# Nanobody variants against Streptomyces bL12 C-terminal domain-containing protein

The target is the large ribosomal subunit protein bL12 C-terminal domain-containing protein from Streptomyces.

Target sequence: MEEPDFAVVLTGWAGDSRREVIGVLRAVTGLSAWRSALLLSAAPAPVVEEVPFETAVRAAASLRAAGAGADVVCGWCARTLPPDGRPLSPGPCASRHWSAADCRASRSRGAARQARAPERPSCEG

Starting nanobody, numbered sequentially: EVKLVESGGGLVQPGGSLRLSCAASGRGFRRYGIGWYRQTPGKQRDLVAGIDYYGDAYYGDSVKGRFTISRDNTKNTVYLQMNSLKPEDTAVYYCAAARLVMATGEFQDYWGQGTQVTVSS

Backbone model:
């Protein structure tokens, strides 16, 4: 148990940015232009799910650079990361069940720890 | 559930025109993107044209400039105007309704039965 997976949620898009956002959606999702246009029109909508942290942050950044709104959501605690990619405070795993210290969004990669915690945290290390 | 019925197919000479209609029944027509696809024997269905929830149109390269897709939400109908028809446009044309299922992040598609278009001299 090393780190959570993440999702990217497309939250909307600005004015004349539709073509650019569709282009990024094609690159991120592998969908056709037609399917990417449908995805964009359905916002707010999930774009990718169950991806590594770096993948999620990069996809969200690409979407934002193209003029879309995008949220990165931790698969363990369901909290949204700050838009600038900084760790949450308290971390995205600050649930009543677990410390945020085990989430990659709030700590260094690669360390799994919580042997004495409940068997299933909402945000696993 | 949405049900789709295509009409307007037929036999036409090269350079001719046809207008296909896709009539939708069922809930939430406005929530679907509607696409026209075509299929020849032994090949996959290829997107010809699509029209999204906002009314924006998307076209395959081989039909761009010749075909026009439009949507009438008051009649729950999508039209495909096909001009300057060529023998290579001969195919069964299907309309399909698609929407994103928010719970799964996957598209749900509903297909019509198809209508034959034949372009022959």
């Amino acid at each position: 148990m090393e780190e959570p997976d993440f999702a990217v949620v497309l939250t909307g898009w600005a004015g004349d940015s539709r073509r650019e956002v569709i282009g990024v959606l094609r690159a991120v999702t592998g969908l056709s232009a037609w399917r990417s246009a449908l995805l964009l029109s359905a916002a707010p909508a999930p774009v990718v799910e169950e991806v590594p942290f770096e993948t999620a942050v990069r996809a969200a950044a690409s979407l934002r650079a193209a003029g879309a709104g995008a949220d990165v959501v931790c698969g363990w605690c369901a909290r949204t990361l700050p838009p600038d990619g900084r760790p949450l405070s308290p971390g995205p795993c600050a649930s009543r069940h677990w410390s945020a210290a085990d989430c990659r969004a709030s700590r260094s990669r690669g360390a799994a720890r919580q042997a004495r915690a409940p068997e299933r945290p909402s945000c696993e290390g | 559930e949405v049900k789709l019925v295509e009409s307007g197919g037929g036999l036409v000479q090269p350079g001719g025109s046809l207008r296909l209609s896709c009539a939708a029944s069922g809930r939430g027509f406005r929530r679907y993107g509607i696409g026209w696809y075509r299929q020849t024997p032994g090949k996959q269905r290829d997107l010809v044209a699509g029209i999204d929830y906002y009314g924006d149109a998307y076209y395959g390269d081989s039909v761009k400039g010749r075909f026009t897709i439009s949507r009438d939400n008051t009649k729950n109908t999508v039209y495909l105007q096909m001009n300057s028809l060529k023998p290579e446009d001969t195919a069964v044309y299907y309309c399909a309704a698609a929407r994103l299922v928010m719970a799964t992040g996957e598209f749900q598609d509903y297909w019509g039965q198809g209508t034959q278009v034949t372009v022959s001299s």

All structures and binding outcomes here are computed predictions, and none has been checked by experiment.

## The CDR loops around target Arg18, Trp34 and Arg35

The first design puts proline in place of Phe107 and serine in place of Asp109, both in the binder's CDR3, and is predicted to diminish binding. In the starting nanobody, Phe107 lies against target Leu31, Arg35 and Leu38, while Asp109 forms a salt bridge with that same arginine. The variant has no reliably modelled complex. It gives up both an aromatic ring and a negative charge, so either loss could be responsible. The starting nanobody remains the parent sequence, on which new mutations are made.

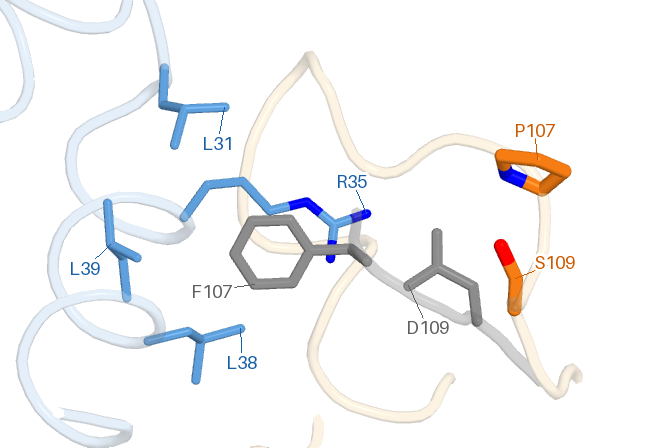
Proline and serine (orange) in place of binder Phe107 and Asp109 (gray), overlaid on the parent's pose near target Leu31, Arg35 and Leu38 (blue). Each close-up shows one of several predicted models, with close polar atoms joined by dashes; a bond that most other predictions lack is treated as absent in the text.

Tryptophan in place of Asp52, in CDR2, is also predicted to diminish binding and is not kept. The aspartate pairs with the positive charge of target Arg18. A large, neutral indole cannot replace that salt bridge, which may be why the variant finds no convincing position on the target.

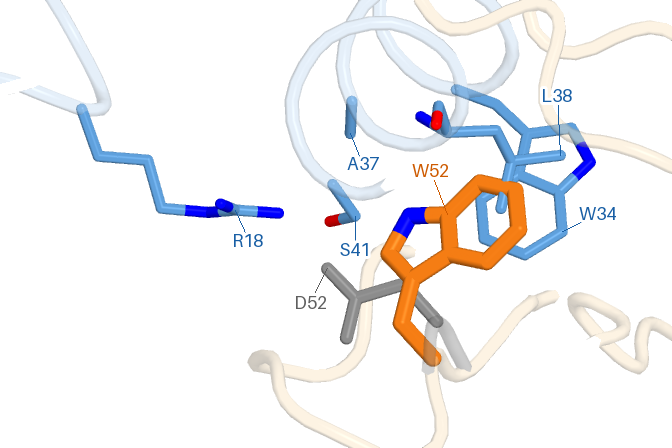
Tryptophan in place of binder Asp52, overlaid on the parent's pose near target Arg18, Trp34 and Ser41.

With glutamine in place of Tyr58, in CDR2, predicted binding is about the same. The tyrosine hydrogen-bonds to target Arg18 and rests against Ile22, Trp34 and Ala37. Glutamine keeps contact with target Trp34 and hydrogen-bonds to its backbone. Elsewhere, binder Asp52 and Asp56 gain packing against target Ser41 and Arg18 respectively, while binder Tyr37 loses its hydrogen bond to Trp34. The gains and losses seem to cancel, and the parent sequence stands.

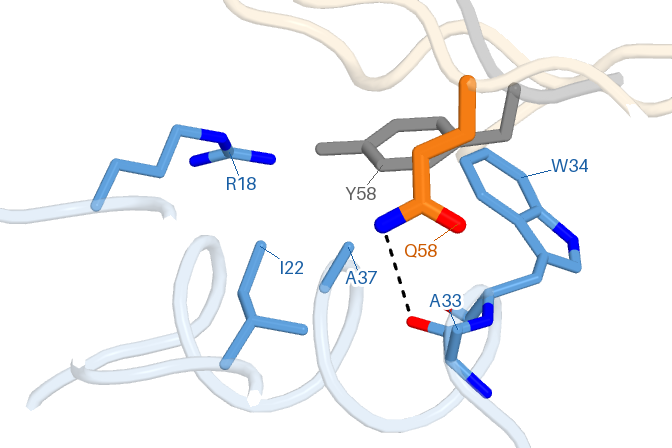
Glutamine in place of binder Tyr58, with target Arg18, Ile22, Trp34 and Ala37.

Combining arginine in place of Gly35 (CDR1) with isoleucine in place of Tyr53 (CDR2) is predicted to diminish binding. In the parent, Gly35 just grazes target Trp34, and Tyr53 leans on target Ser41. The new contacts are too uncertain to describe. Arginine may crowd the tryptophan, or isoleucine may cover the serine less well than a flat ring does. Neither mutation is retained.

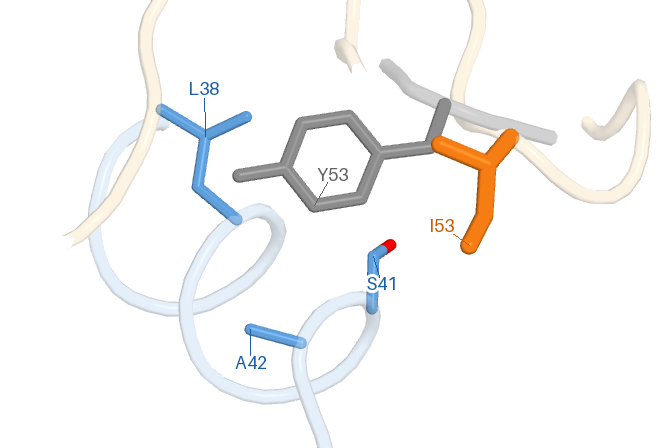
Isoleucine in place of binder Tyr53, with target Leu38, Ser41 and Ala42.

Methionine in place of Phe107, made alone, is predicted to diminish binding and is set aside. No dependable placement emerges for this variant. Because methionine is also hydrophobic, the result suggests that the patch formed by target Leu31, Arg35 and Leu38 prefers a broad, rigid ring to a flexible chain.

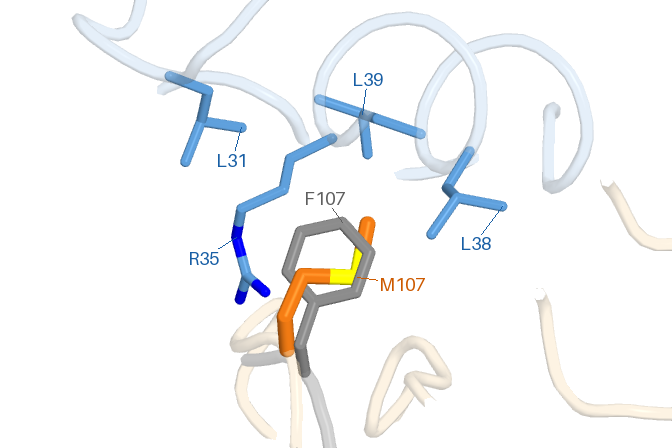
Methionine in place of binder Phe107, with target Leu31, Arg35 and Leu38.

A design with arginine in place of Tyr58 is predicted to diminish binding, so the tyrosine stays. How this variant would sit on the target is unclear. Glutamine is tolerated here, making loss of the ring an unlikely explanation by itself. More plausibly, a positive charge is unwelcome beside target Arg18 and the nonpolar Ile22 and Ala37.

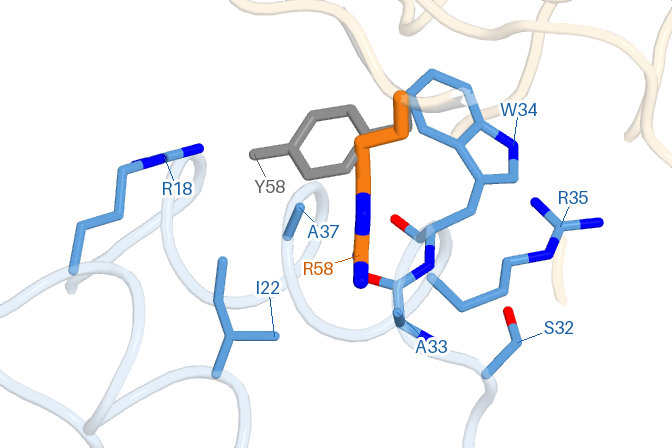
Arginine in place of binder Tyr58, overlaid on the parent's pose near target Arg18, Ile22 and Trp34.

## Contacts with target Arg18 and Ala45, and the glycines near Trp34

Glutamate in place of Asp56 (CDR2), together with valine in place of Met102 (CDR3), is predicted to boost binding. Asp56 forms a salt bridge with target Arg18, whereas the longer glutamate only brushes it. Valine keeps the contact that methionine makes with target Ala45, on a strand. These contacts do not explain the gain. Valine has less flexibility to lose on binding, which might help, but neither mutation can be credited separately. Both enter the parent sequence.

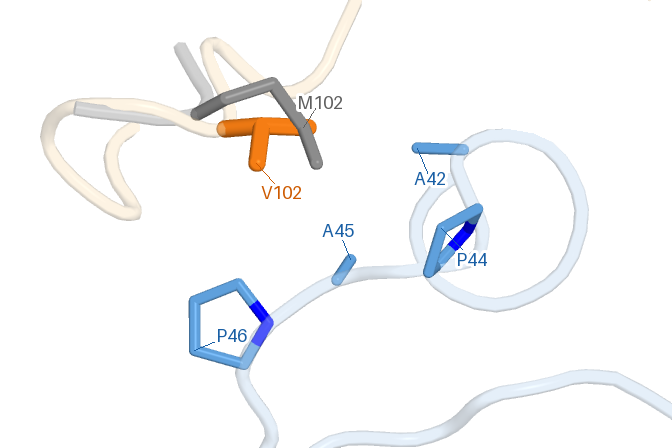
Valine in place of binder Met102, with target Ala42, Pro44, Ala45 and Pro46.

On this new parent, phenylalanine in place of Gly33 (CDR1) plus glutamine in place of Glu56 is predicted to diminish binding sharply. Gly33 lightly touches target Trp34 and Leu38, and Glu56 has only marginal contact with target Arg18. The variant cannot be placed with confidence. A ring may not fit where glycine lets the target helix approach, although removing the negative charge could also contribute. Both mutations are dropped.

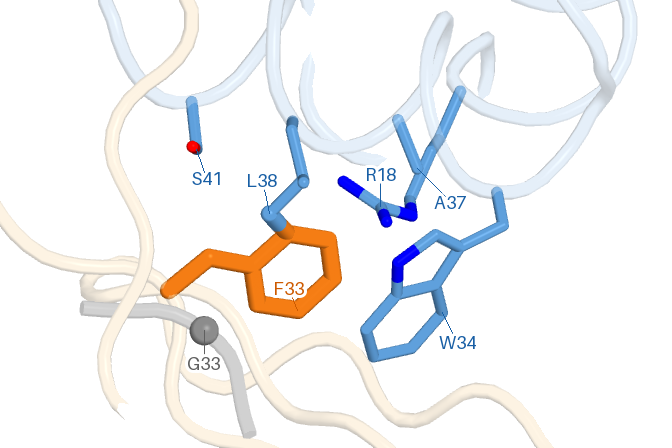
Phenylalanine in place of binder Gly33, with target Arg18, Trp34 and Leu38.

Leucine in place of Gly35 is predicted to diminish binding greatly, and the parent keeps its glycine. That residue makes only faint contact with target Trp34, yet replacing it leaves no trustworthy bound structure. Its value probably lies in the room it leaves for the indole, a reading that also fits the earlier design carrying arginine here.

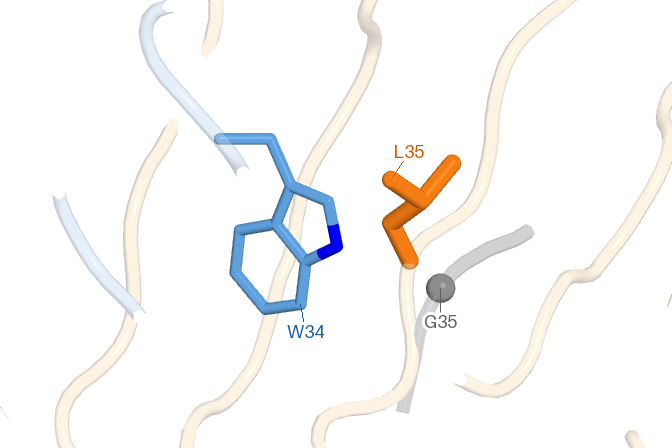
Leucine in place of binder Gly35, with target Trp34.

Two CDR2 mutations, phenylalanine in place of Gly50 and leucine in place of Ile51, are together predicted to diminish binding severely. Both original residues skim target Trp34, and the variant's binding arrangement is unresolved. Adding a ring to glycine changes volume far more than exchanging isoleucine for its isomer, so crowding is plausible, but this design alone cannot separate the two. The parent sequence is unchanged.

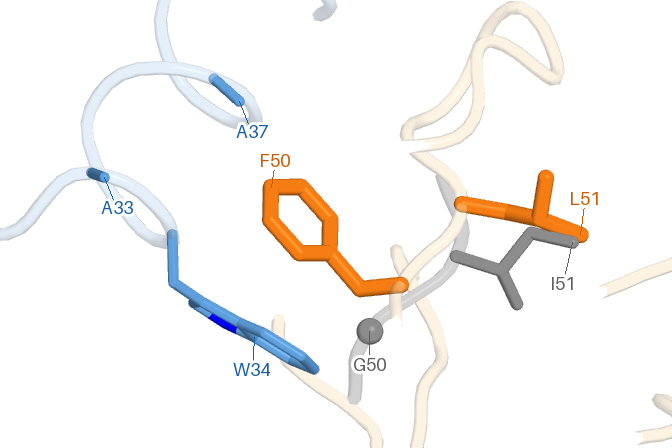
Phenylalanine and leucine in place of binder Gly50 and Ile51, with target Ala33, Trp34 and Ala37.

Arginine in place of Asp52 is predicted to diminish binding by a wide margin and is discarded. It turns the salt-bridge partner of target Arg18 into a like charge, and no credible complex results. Taken with the tryptophan design, this suggests that the position needs a small acidic side chain, though both replacements alter size as well as charge.

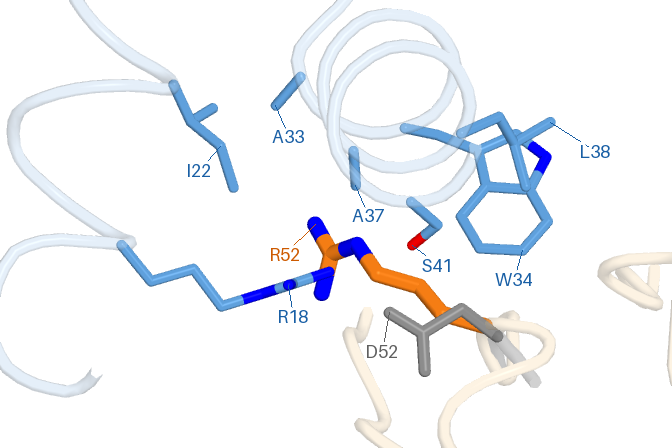
Arginine in place of binder Asp52, overlaid on the parent's pose near target Arg18, Trp34 and Ser41.

## CDR3 at the target's helix and strands, and the rim around Trp34

Phenylalanine in place of Leu100, in CDR3, is predicted to boost binding substantially. Leucine contacts Leu39 and Ala42 on the target helix. Phenylalanine keeps both and also reaches Ala45 on the strand, so the larger ring appears to cover a nonpolar patch spanning the two elements. The gain comes even though binder Tyr58 loses its hydrogen bond to target Arg18. Phe100 joins the parent sequence.

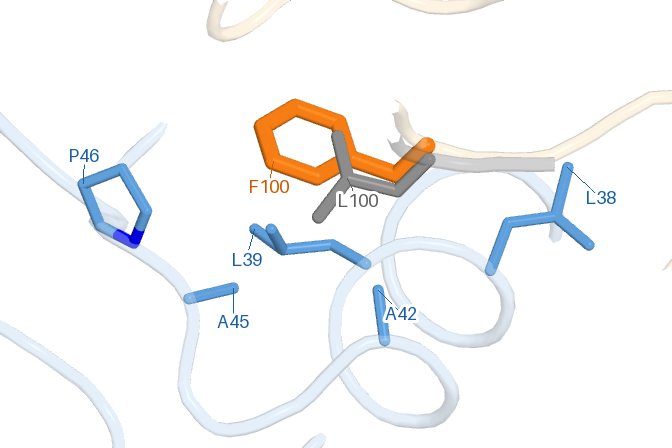
Phenylalanine in place of binder Leu100, with the old binder overlaid on the new pose near target Leu39, Ala42 and Ala45.

Made by itself, leucine in place of Ile51 is predicted to boost binding and is carried forward. Where isoleucine scarcely meets target Trp34, Leu51 hydrogen-bonds to it through its own backbone. Binder framework residue Tyr37 trades its hydrogen bond to Trp34 for packing against that residue and a hydrogen bond to target Arg35. Binder Tyr53 gains contact with target Leu38, while binder Tyr54 loses contact with target Trp13 and Arg18. The altered branching seems to act indirectly, by adjusting how neighbouring groups meet the helix. This also points to Phe50 as the likely problem in the earlier pair, although that design has a different parent.

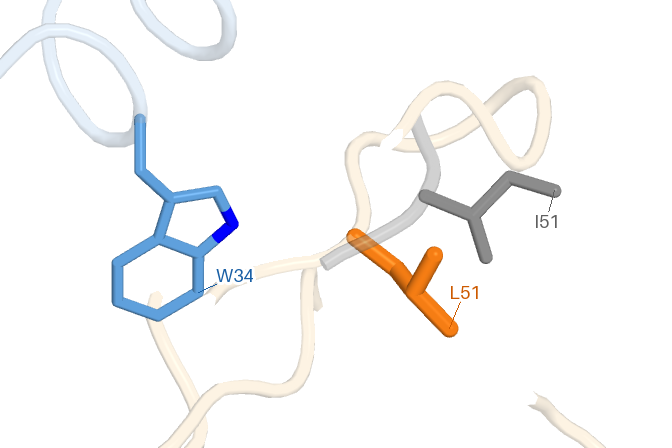
Leucine in place of binder Ile51, with target Trp34.

Histidine in place of Thr104, in CDR3, is predicted to diminish binding steeply. Threonine has only a glancing contact with target Glu49. Histidine makes no consistent target contact, and the binder shifts position. So small a lost contact does not account for the result. The threonine, which is retained, may instead support the shape of the loop.

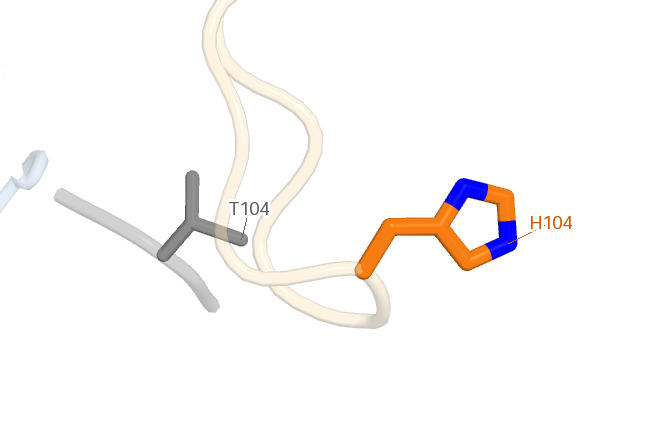
Histidine in place of binder Thr104, with the old binder overlaid on the new pose.

Predicted binding holds roughly level with phenylalanine in place of Tyr58. Either ring sits against target Ile22, Ala33, Trp34 and Ala37. The tyrosine no longer hydrogen-bonds to target Arg18 in this parent, so its hydroxyl appears dispensable. Binder Glu56 gains a salt bridge with Arg18 without any clear net benefit, and the parent sequence keeps Tyr58.

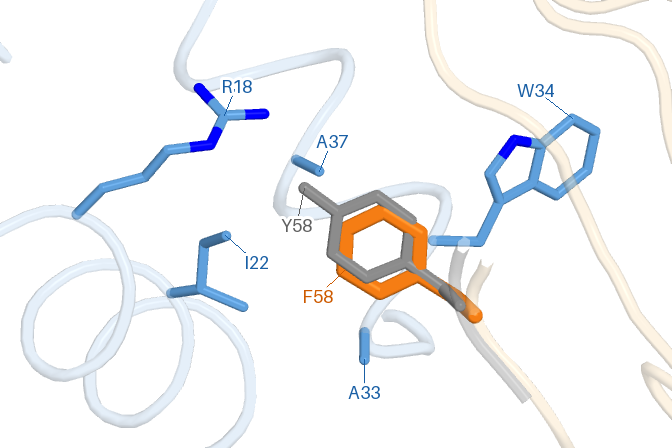
Phenylalanine in place of binder Tyr58, with target Arg18, Ile22, Ala33, Trp34 and Ala37.

Leucine in place of Ile34, in CDR1, leaves predicted binding essentially unchanged and is not adopted. Both residues make minimal contact with target Trp34, and their matching size and hydrophobicity may explain the tolerance. Binder Tyr54 regains contact with target Arg18, to no evident effect.

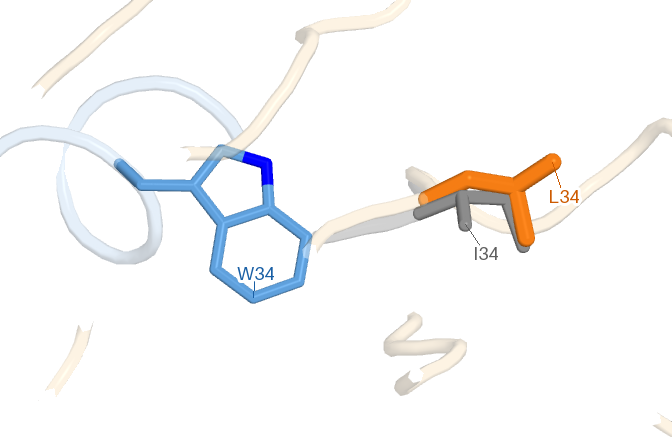
Leucine in place of binder Ile34, with target Trp34.

## The whole interface

The best design has leucine in place of Ile51, glutamate in place of Asp56, phenylalanine in place of Leu100 and valine in place of Met102. Together these mutations are predicted to boost binding greatly over the starting nanobody, and the interface is modelled with confidence.

Best design: EVKLVESGGGLVQPGGSLRLSCAASGRGFRRYGIGWYRQTPGKQRDLVAGLDYYGEAYYGDSVKGRFTISRDNTKNTVYLQMNSLKPEDTAVYYCAAARFVVATGEFQDYWGQGTQVTVSS

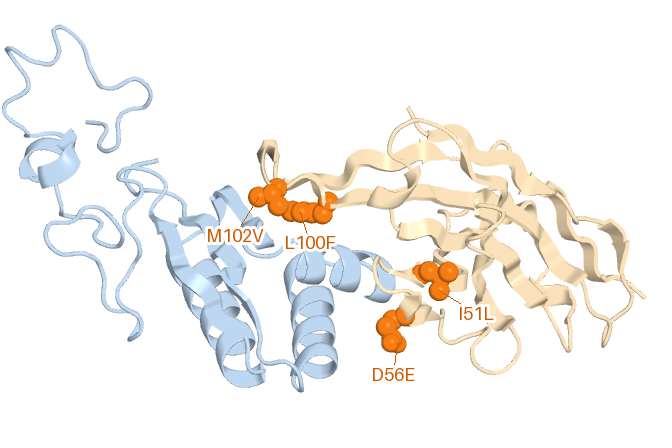
The final complex, with the target in pale blue, the binder in pale orange and the side chains that differ from the start as orange spheres.

The predictions favor a binder that surrounds target Trp34 while leaving it room. Binder Tyr37, Leu47, Tyr58 and Ala98 lie against it, and leucine at position 51 comes with a backbone hydrogen bond to it. Glycine is preferred at binder position 35, and probably at 33 and 50, where the evidence comes from paired mutations.

They also favor acidic partners for two target arginines: binder Asp52 for Arg18 and, less certainly, Asp109 for Arg35. In CDR3, aromatic rings do best at position 107, against target Leu31, Arg35 and Leu38, and at position 100, across target Leu39, Ala42, Ala45 and Pro46. Binder Val102 adds compact nonpolar contact alongside, though its predicted benefit is seen only together with Glu56.

Binder position 58 accepts tyrosine, phenylalanine or glutamine. The changes the predictions advise against are positive charge at binder positions 52 and 58, bulk at the glycines near target Trp34, loss of the ring at binder position 107, and histidine in place of Thr104.